# Fitting a minibinder to a Bacillota glycosyl transferase

This site on a Bacillota glycosyl transferase poses a mixed chemical problem. Oily and aromatic side chains lie beside charged residues and exposed loop backbone, so a binder must cover the greasy surfaces without stranding polar groups away from water.

Target sequence: MTIPVGSLEQLKRPAQGRNPFSLVTASRLASEKHIDWLILAVIEAKKVLPELTFDIYGKGSEENKLQELIKEHAAQDYIRLMGHVDLETIYPKYEAYLAGSTSEGFGLTLMEAVGSGLPIIGFDVPYGNVTFVEHEKNGLLIPKEESDQLDLIVSQFSQAIIAMYQDYQIEEWQEHSYTIAEKFLSQTVANDWKEFLKEFDNA

Starting 75-residue binder: SEERLRRLIAEVMRRVSPETIINFIREDLGDPEERREYVDVFENLDVEQLNERQLMMAFLALYHYFEREREERRQ

Predicted structure:
């Protein structure tokens, strides 16, 4: 498969290491991205992992609602809305990426995240999530049913954050994210795609 | 490089029509805003005019489309 030019021409490694216990997400701040679920999950996980921080990049209609939610829980010291920035420069400083979307997406932001070595916690949905997350190797895919209640969703996501730090070696997950990203570098994928197109033409 | 990706996308689009990819996007992407953004890349497609982000979007849409096609051929 061919790797896009952009952020995956090369892997992005941190110059000075990553900030300990630092979590990140980046998306439009819209209701379907469920940033509020991620905020609530981090608040719960903070009770077990007191060093957690969570930076949220992006803009959108939910911005005021999310700020009020952070304020309601007195979480301003460790959960922050950061605005819009160039993600390539900030991703390598974080330890993991949280993905709140439950709708099917192609995973452009997730591809950028693994290119910076970010483990990913997200939901078990096609296409991007299951492409860029290998469960228990560079992240966790959380099952999601349409009928699941908010408390269950928040609890499952919170337990996944805790498990990532307590039951696994996060540095191994970061390195595995790079391994996944290498599959999308242009030199790695060019031959695979050429061979696939030959098979497609012959079919 | 941006040039290499552009050439690859152009090669693929000689084999599959933009409408085929647009239909895939409309049927399979759940997020309406993301759906619109990807469809916009393929409507009136001019590979030479795509910026870096649009080239990456085109690549991902094609990647997922062909992965689905590969799965369907195995069945």
């Amino acid at each position: 498969m061919t790797i896009p030019v952009g952020s995956l021409e090369q892997l992005k490694r941190p110059a000075q290491g990553r900030n300990p216990f630092s979590l990140v997400t980046a998306s439009r701040l819209a209701s379907e991205k469920h940033i509020d679920w991620l905020i609530l999950a981090v608040i719960e996980a903070k009770k077990v992992l007191p060093e957690l921080t969570f930076d949220i990049y992006g803009k959108g209609s939910e911005e005021n609602k999310l700020q009020e939610l952070i304020k309601e829980h007195a979480a301003q010291d460790y959960i922050r809305l950061m605005g819009h920035v160039d993600l390539e420069t900030i991703y390598p400083k974080y330890e993991a990426y949280l993905a709140g979307s439950t709708s099917e997406g192609f995973g452009l932001t997730l591809m950028e995240a693994v290119g910076s070595g970010l483990p990913i916690i997200g939901f078990d949905v096609p296409y991007g999530n299951v492409t860029f997350v290998e469960h228990e190797k560079n992240g966790l895919l959380i099952p999601k049913e349409e009928s699941d209640q908010l408390d269950l969703i928040v609890s499952q996501f919170s337990q996944a954050i805790i498990a990532m730090y307590q039951d696994y070696q996060i540095e191994e997950w970061q390195e595995h994210s790079y391994t996944i990203a290498e599959k999308f570098l242009s030199q790695t994928v060019a031959n695979d795609w050429k061979e696939f197109l030959k098979e497609f033409d012959n079919a | 490089s941006e040039e290499r990706l552009r050439r690859l996308i152009a090669e693929v689009m000689r084999r599959v029509s933009p409408e085929t990819i647009i239909n895939f996007i409309r049927e399979d992407l759940g997020d309406p805003e993301e759906r619109r953004e990807y469809v916009d890349v393929f409507e009136n497609l001019d590979v030479e005019q795509l910026n870096e982000r649009q080239l990456m979007m085109a690549f991902l849409a094609l990647y997922h489309y062909f992965e689905r096609e590969r799965e369907e051929r195995r069945q």

All structures here are computed, and each change's effect is inferred from the modelled interface, not measured. Each variant is built on and compared with the reference, the best design so far. Changes always refer to binder residues.

## D28->I/E33->Q

Binder D28 hydrogen-bonds to and rests against target Y127, while E33 lies against target R28. What is the expected affinity change?

Prediction: A large decrease. No reliable pose emerges. Isoleucine cannot keep the side-chain hydrogen bond and glutamine drops a charge, so either may contribute.

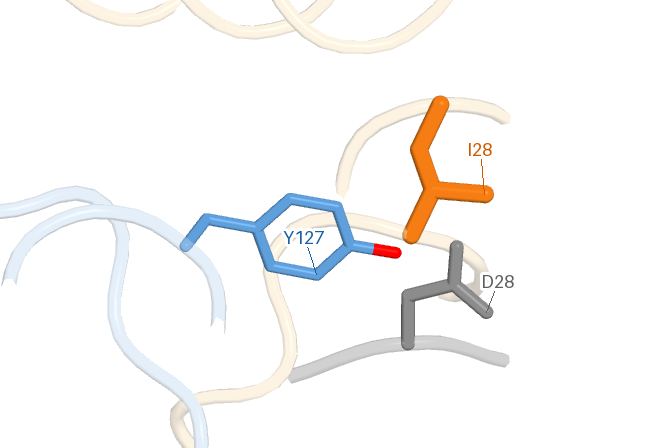
D28->I overlaid on the reference pose near Y127, with the old side chain gray, the new one orange and target residues blue. Here and below, any dashes link polar atoms that lie close in one sampled model; the text goes by what most predictions agree on, which may be fewer bonds.

## L29->R/E33->Y/F59->E

L29 touches target F106, E33 meets target R28, and F59 lies against target F184 and W193. Do these changes help or hurt?

Prediction: They hurt badly. The binder shifts: R29 finds no lasting partner, Y33 stays by target R28, and E59 ends up at target V5. Putting charges where oily side chains met aromatic rings is a likely cost.

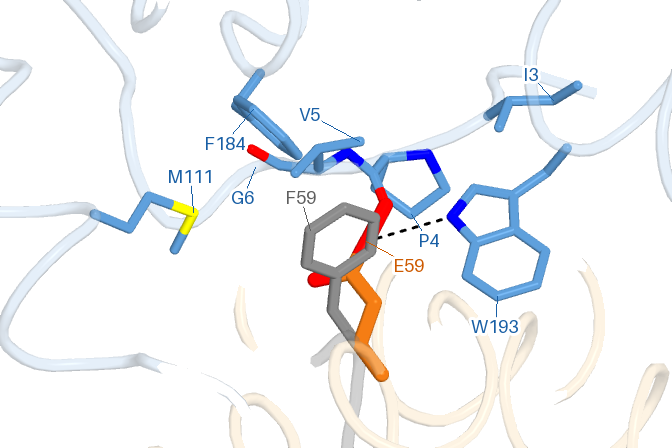
F59->E with target V5, M111, F184 and W193.

## M57->V/R70->A

M57 only grazes target L108, and R70 rests on target F196. Is this an upgrade?

Prediction: No, a steep downgrade. V57 still grazes L108, but A70 loses F196. The backbone hydrogen bond from binder G30 to target E104 also disappears. Shortening R70 may matter, though these small local differences hardly explain the drop.

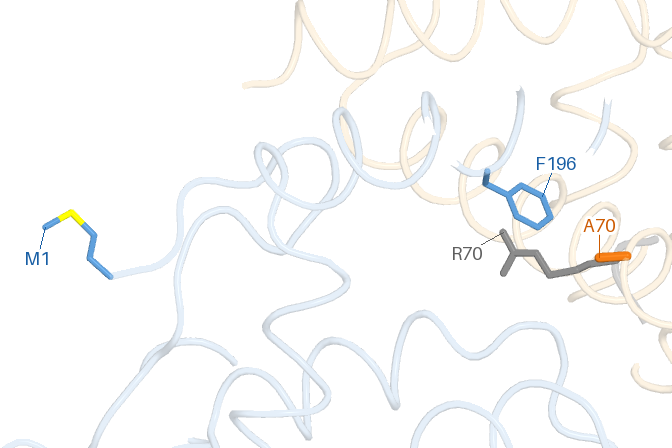
R70->A with target M1 and F196.

## L60->M/H64->V/R70->I

L60 touches target L108 and M111, and R70 touches F196. H64 hydrogen-bonds to the backbone of target F106 and nestles against F106, Y127 and T131. How is affinity expected to change?

Prediction: It falls sharply. M60 additionally reaches target F106 and F132, and I70 keeps F196. However, V64 loses the hydrogen bond and T131, and G30 lets go of E104. Extra oily contact apparently cannot replace these polar links.

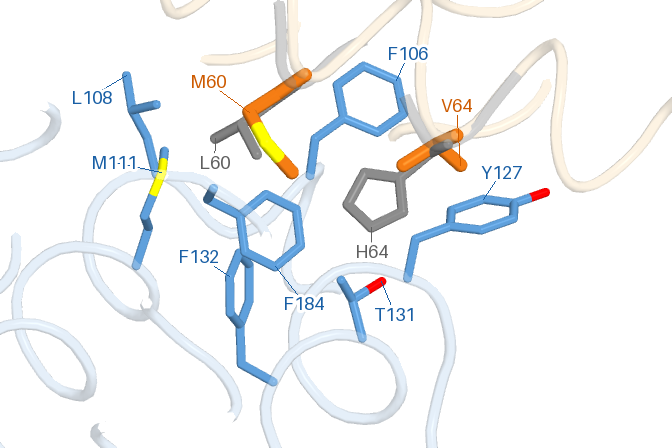
L60->M/H64->V with target F106, L108, M111, Y127, T131 and F132.

## D31->E/H64->V

D31 forms salt bridges with target R28 and K33, beside the like-charged E32. H64 bonds to the target's F106 backbone. Does the pair help or hurt?

Prediction: It hurts. E31 trades its salt bridges for a hydrogen bond to target S103, although binder E33 now pairs with R28. Both the H64 and G30 bonds vanish again, suggesting that valine suits this polar spot poorly.

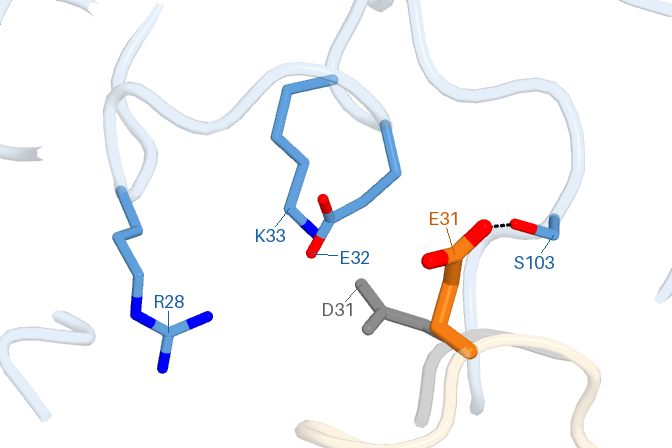
D31->E with target R28, E32, K33 and S103.

## E52->D/A61->G

E52 brushes target V5 and G6, while A61 sits against target F106. Is this an upgrade?

Prediction: No, a major downgrade, with no dependable pose. Glycine removes the methyl group facing F106 and tends to loosen helices, making it a plausible but unproven cause.

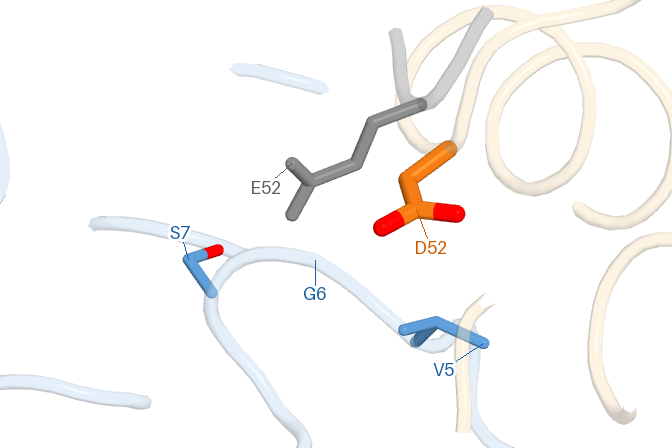
E52->D overlaid on the reference pose near target V5, G6 and S7.

## E11->F/F66->L

E11 has no lasting target partner, and F66 touches target F196 and F200. What is the expected affinity change?

Prediction: An increase, and this variant becomes the reference. F11 lies against target K194 and L197, while L66 meets W193 and F196. Binder R70 gains a salt bridge to target D192. Better coverage of this helix's nonpolar face probably helps, though the two changes share the credit.

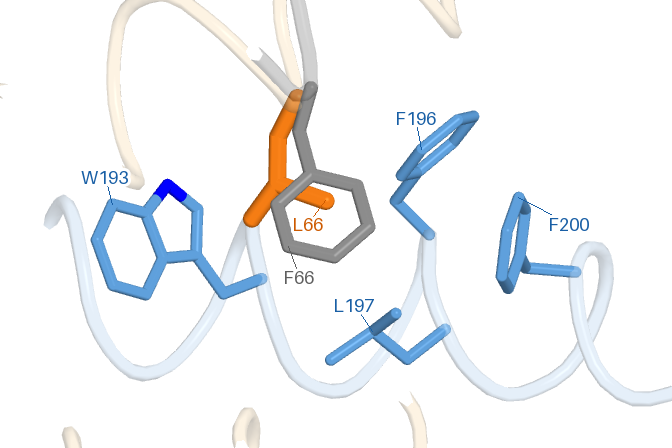
F66->L with target W193, F196, L197 and F200.

## F11->E/G30->E/L66->F

F11 covers target K194 and L197, L66 touches W193 and F196, and G30 bonds backbone to backbone with E104. Do these changes help or hurt?

Prediction: They hurt greatly. E11 scarcely reaches L197, F66 keeps both aromatic partners, and E30 loses the backbone bond. Glycine may allow a loop shape that glutamate resists, but undoing the previous changes probably costs something too.

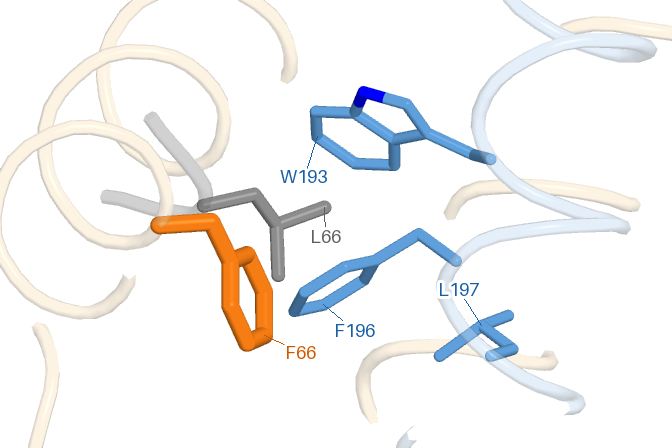
L66->F with target W193, F196 and L197.

## R4->A/D28->N/L62->I

R4 skims target S186 and Q187, D28 hydrogen-bonds to Y127, and L62 rests on W193. Is this an upgrade?

Prediction: Yes, an upgrade, and the new reference. A4 makes no lasting contact, while N28 and I62 preserve their predecessors' interactions. The Y127 bond evidently needs no charge, but the contacts do not explain the gain.

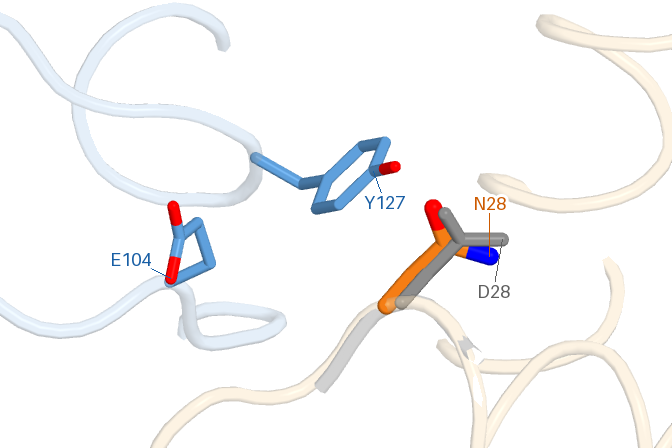
D28->N with target E104 and Y127.

## E52->R/M56->Q

E52 now has no regular target partner, and M56 lies against target V5, L108 and M111. What should happen to affinity?

Prediction: A large decrease. R52 gains a salt bridge to target E88, but Q56 loses V5, and binder G30 and E34 lose their bonds to the target backbone. A polar amide may be unwelcome among these oily neighbours.

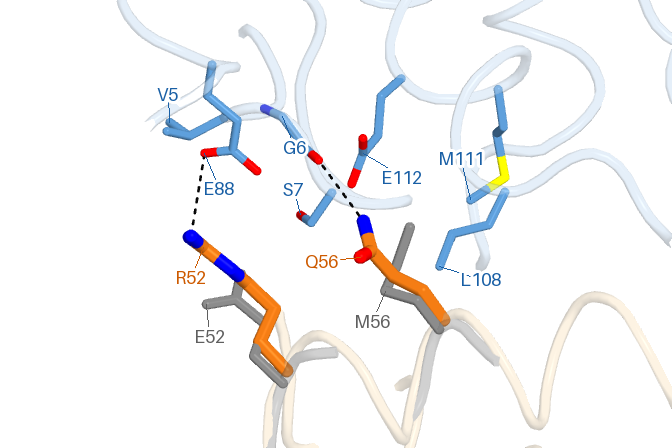
M56->Q/E52->R with target V5, E88, L108 and M111.

## F24->L/E34->Y/M56->A

F24 touches target F106, E34 hydrogen-bonds to that residue's backbone, and M56 covers V5, L108 and M111. Does the trio help or hurt?

Prediction: It hurts severely, leaving no trustworthy pose. Two nonpolar side chains shrink while a hydrogen-bonding carboxylate disappears, and any of these could be responsible.

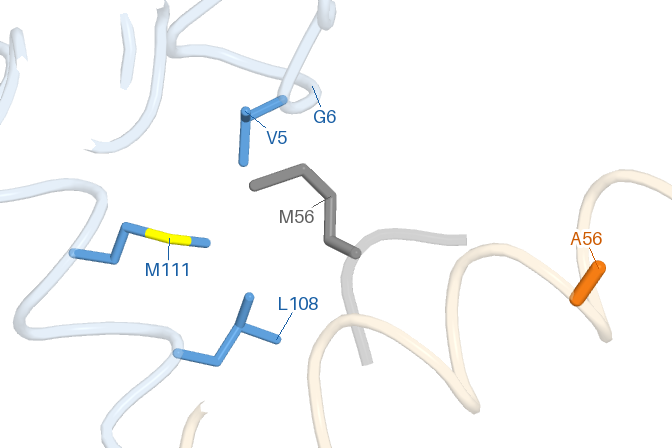
M56->A overlaid on the reference pose near target V5, L108 and M111.

## Y38->W/A61->R

Y38 and A61 both sit against target F106. Is this an upgrade?

Prediction: No, a large downgrade, and the binder's placement becomes uncertain. Both replacements are bigger, so they may crowd the space around F106.

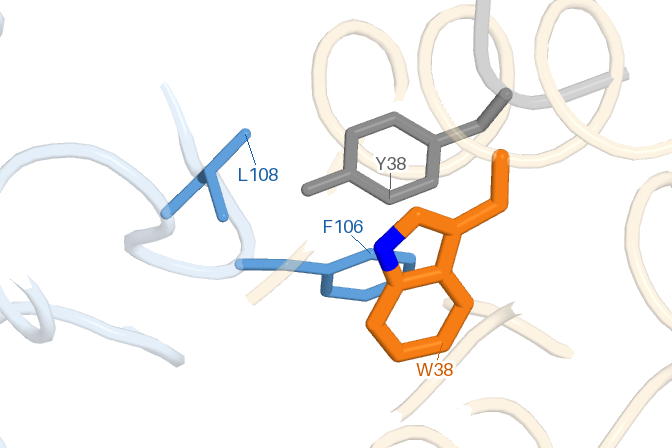
Y38->W overlaid on the reference pose near target F106 and L108.

## E34->N/Y38->F/E52->S

E34 bonds to the backbone of target F106, Y38 touches F106, and E52 is essentially free. What is the expected affinity change?

Prediction: A steep decrease. F38 keeps F106 and S52 brushes target V5, but N34 merely grazes G105, and the G30 bond is lost. Asparagine may be too short to hold the target loop.

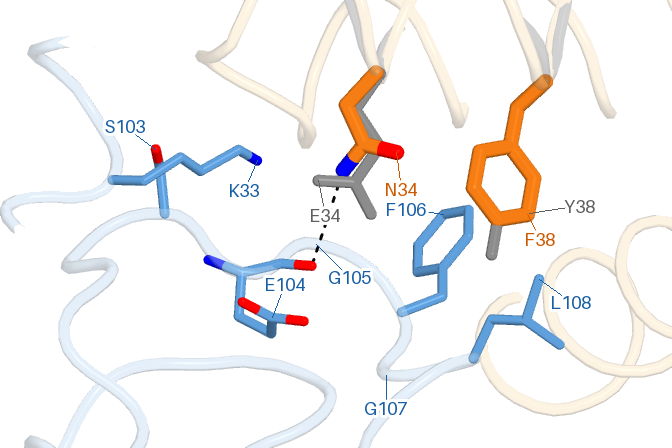
E34->N/Y38->F with target E104, G105, F106 and L108.

## L8->F/F24->I/R73->N

L8 touches target A190 and W193, and F24 touches F106. R73 lies along target F196 and F200 and pairs with E199. Do these changes help or hurt?

Prediction: They hurt a great deal, and no convincing pose remains. Crowding at position 8, a missing ring at 24 and shorter reach at 73 are all possible causes.

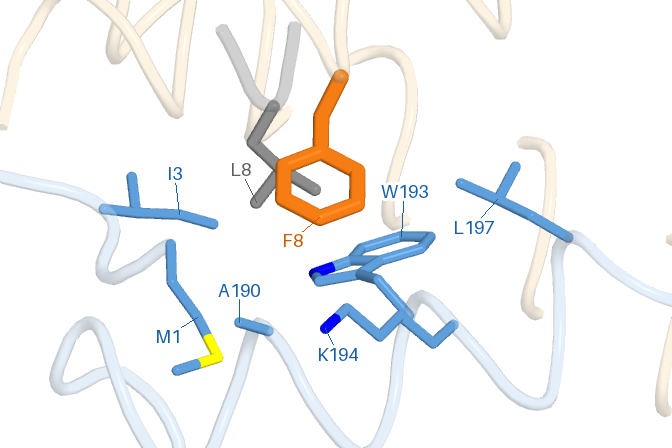
L8->F overlaid on the reference pose near target A190, W193 and L197.

## R15->M/N28->Y/F59->K

R15 touches target L197 and pairs with D201. N28 hydrogen-bonds to target Y127, and F59 meets F184, V189 and W193. Is this an upgrade?

Prediction: No, a big downgrade. M15 and Y28 keep their contacts with L197 and Y127 but lose the polar bonds. K59 turns to target E9 and the F184 backbone, which probably repays little of the abandoned hydrophobic packing.

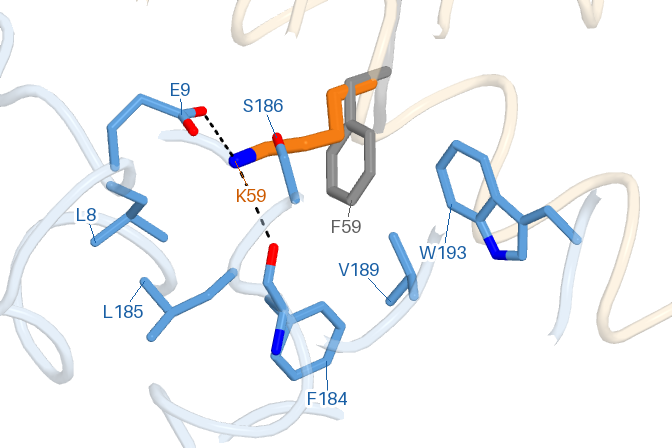
F59->K with target E9, F184, V189 and W193.

## F11->Y/F59->M

F11 covers target K194 and L197, while F59 meets F184, V189 and W193. What affinity change is expected?

Prediction: None to speak of, so the reference stays. Y11 keeps the same partners, and M59 holds F184 and W193 while exchanging V189 for M111. Position 59 seems able to do without a ring if its side chain stays long and nonpolar.

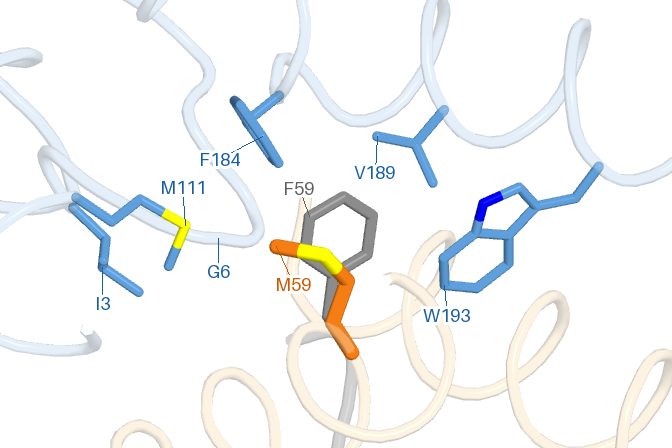
F59->M with target M111, F184, V189 and W193.

## D31->E/F59->L/A61->I

D31 pairs with target R28, F59 touches F184, V189 and W193, and A61 faces F106. Does this set help or hurt?

Prediction: It hurts heavily, with no credible pose. Isoleucine may overfill alanine's space, although the shorter reach of L59 and the longer E31 could also contribute.

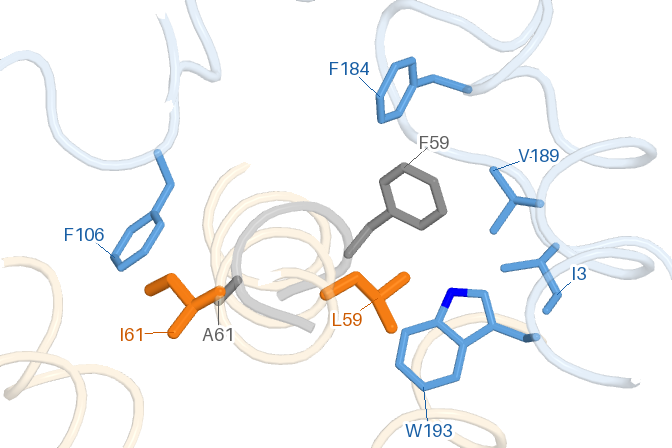
F59->L/A61->I overlaid on the reference pose near target F106, F184, V189 and W193.

## V16->L/D31->S

V16 just reaches target L197 and F200, and D31 pairs with target R28 beside E32. Is this an upgrade?

Prediction: No, a downgrade. L16 sits more fully against L197 and F200, and S31 hydrogen-bonds to E32. Yet the salt bridges from positions 31 and 73 disappear, as does E34's bond to F106, and these losses may outweigh the gains.

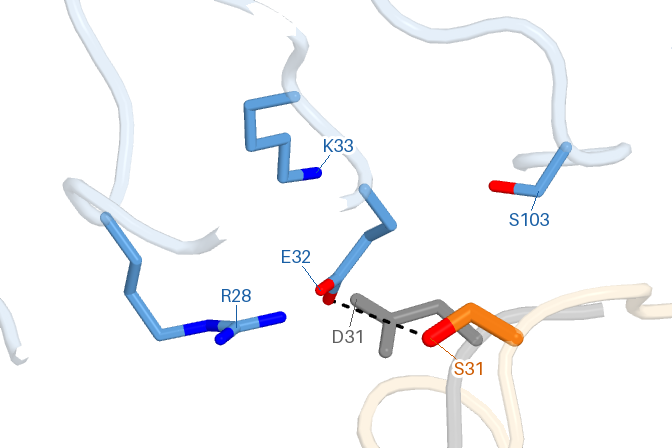
D31->S with target R28, E32, K33 and S103.

## The resulting design

The best design carries R4->A/E11->F/D28->N/L62->I/F66->L. It has a confidently modelled interface and is predicted to bind better than the start.

Final sequence: SEEALRRLIAFVMRRVSPETIINFIRENLGDPEERREYVDVFENLDVEQLNERQLMMAFLAIYHYLEREREERRQ

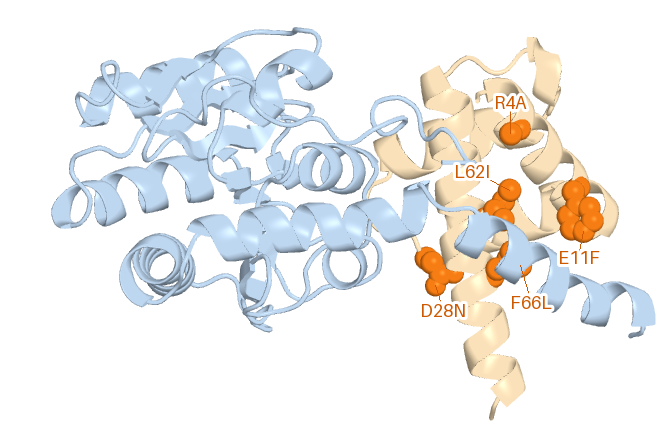
The final complex, with the target pale blue, the binder pale orange and side chains that differ from the start as orange spheres.

## What this target wants

Because changes come in groups, preferences at single positions remain inferences.

Around target F106, the predictions favor a snug pocket of binder F24, I25, L29, Y38, L60 and A61. Alanine looks the right size at 61, since every variant with a smaller or larger residue there loses its pose. They also favor the surrounding polar links: G30 to the E104 backbone, E34 and H64 to the F106 backbone, asparagine or aspartate at 28 to Y127, and D31 to target R28.

Along target F184, W193, F196 and L197, they favor nonpolar cover from binder L8, V12, I62, Y63 and L66, with an aromatic at 11 and phenylalanine or methionine at 59. M56 covers target L108 and M111. At the rim, binder R15, R70 and R73 combine packing with salt bridges to target D201, D192 and E199.

The predictions disfavor charge at 59, a polar or tiny side chain at 56, added bulk beside F106, and giving up the loop's hydrogen bonds for extra contact elsewhere.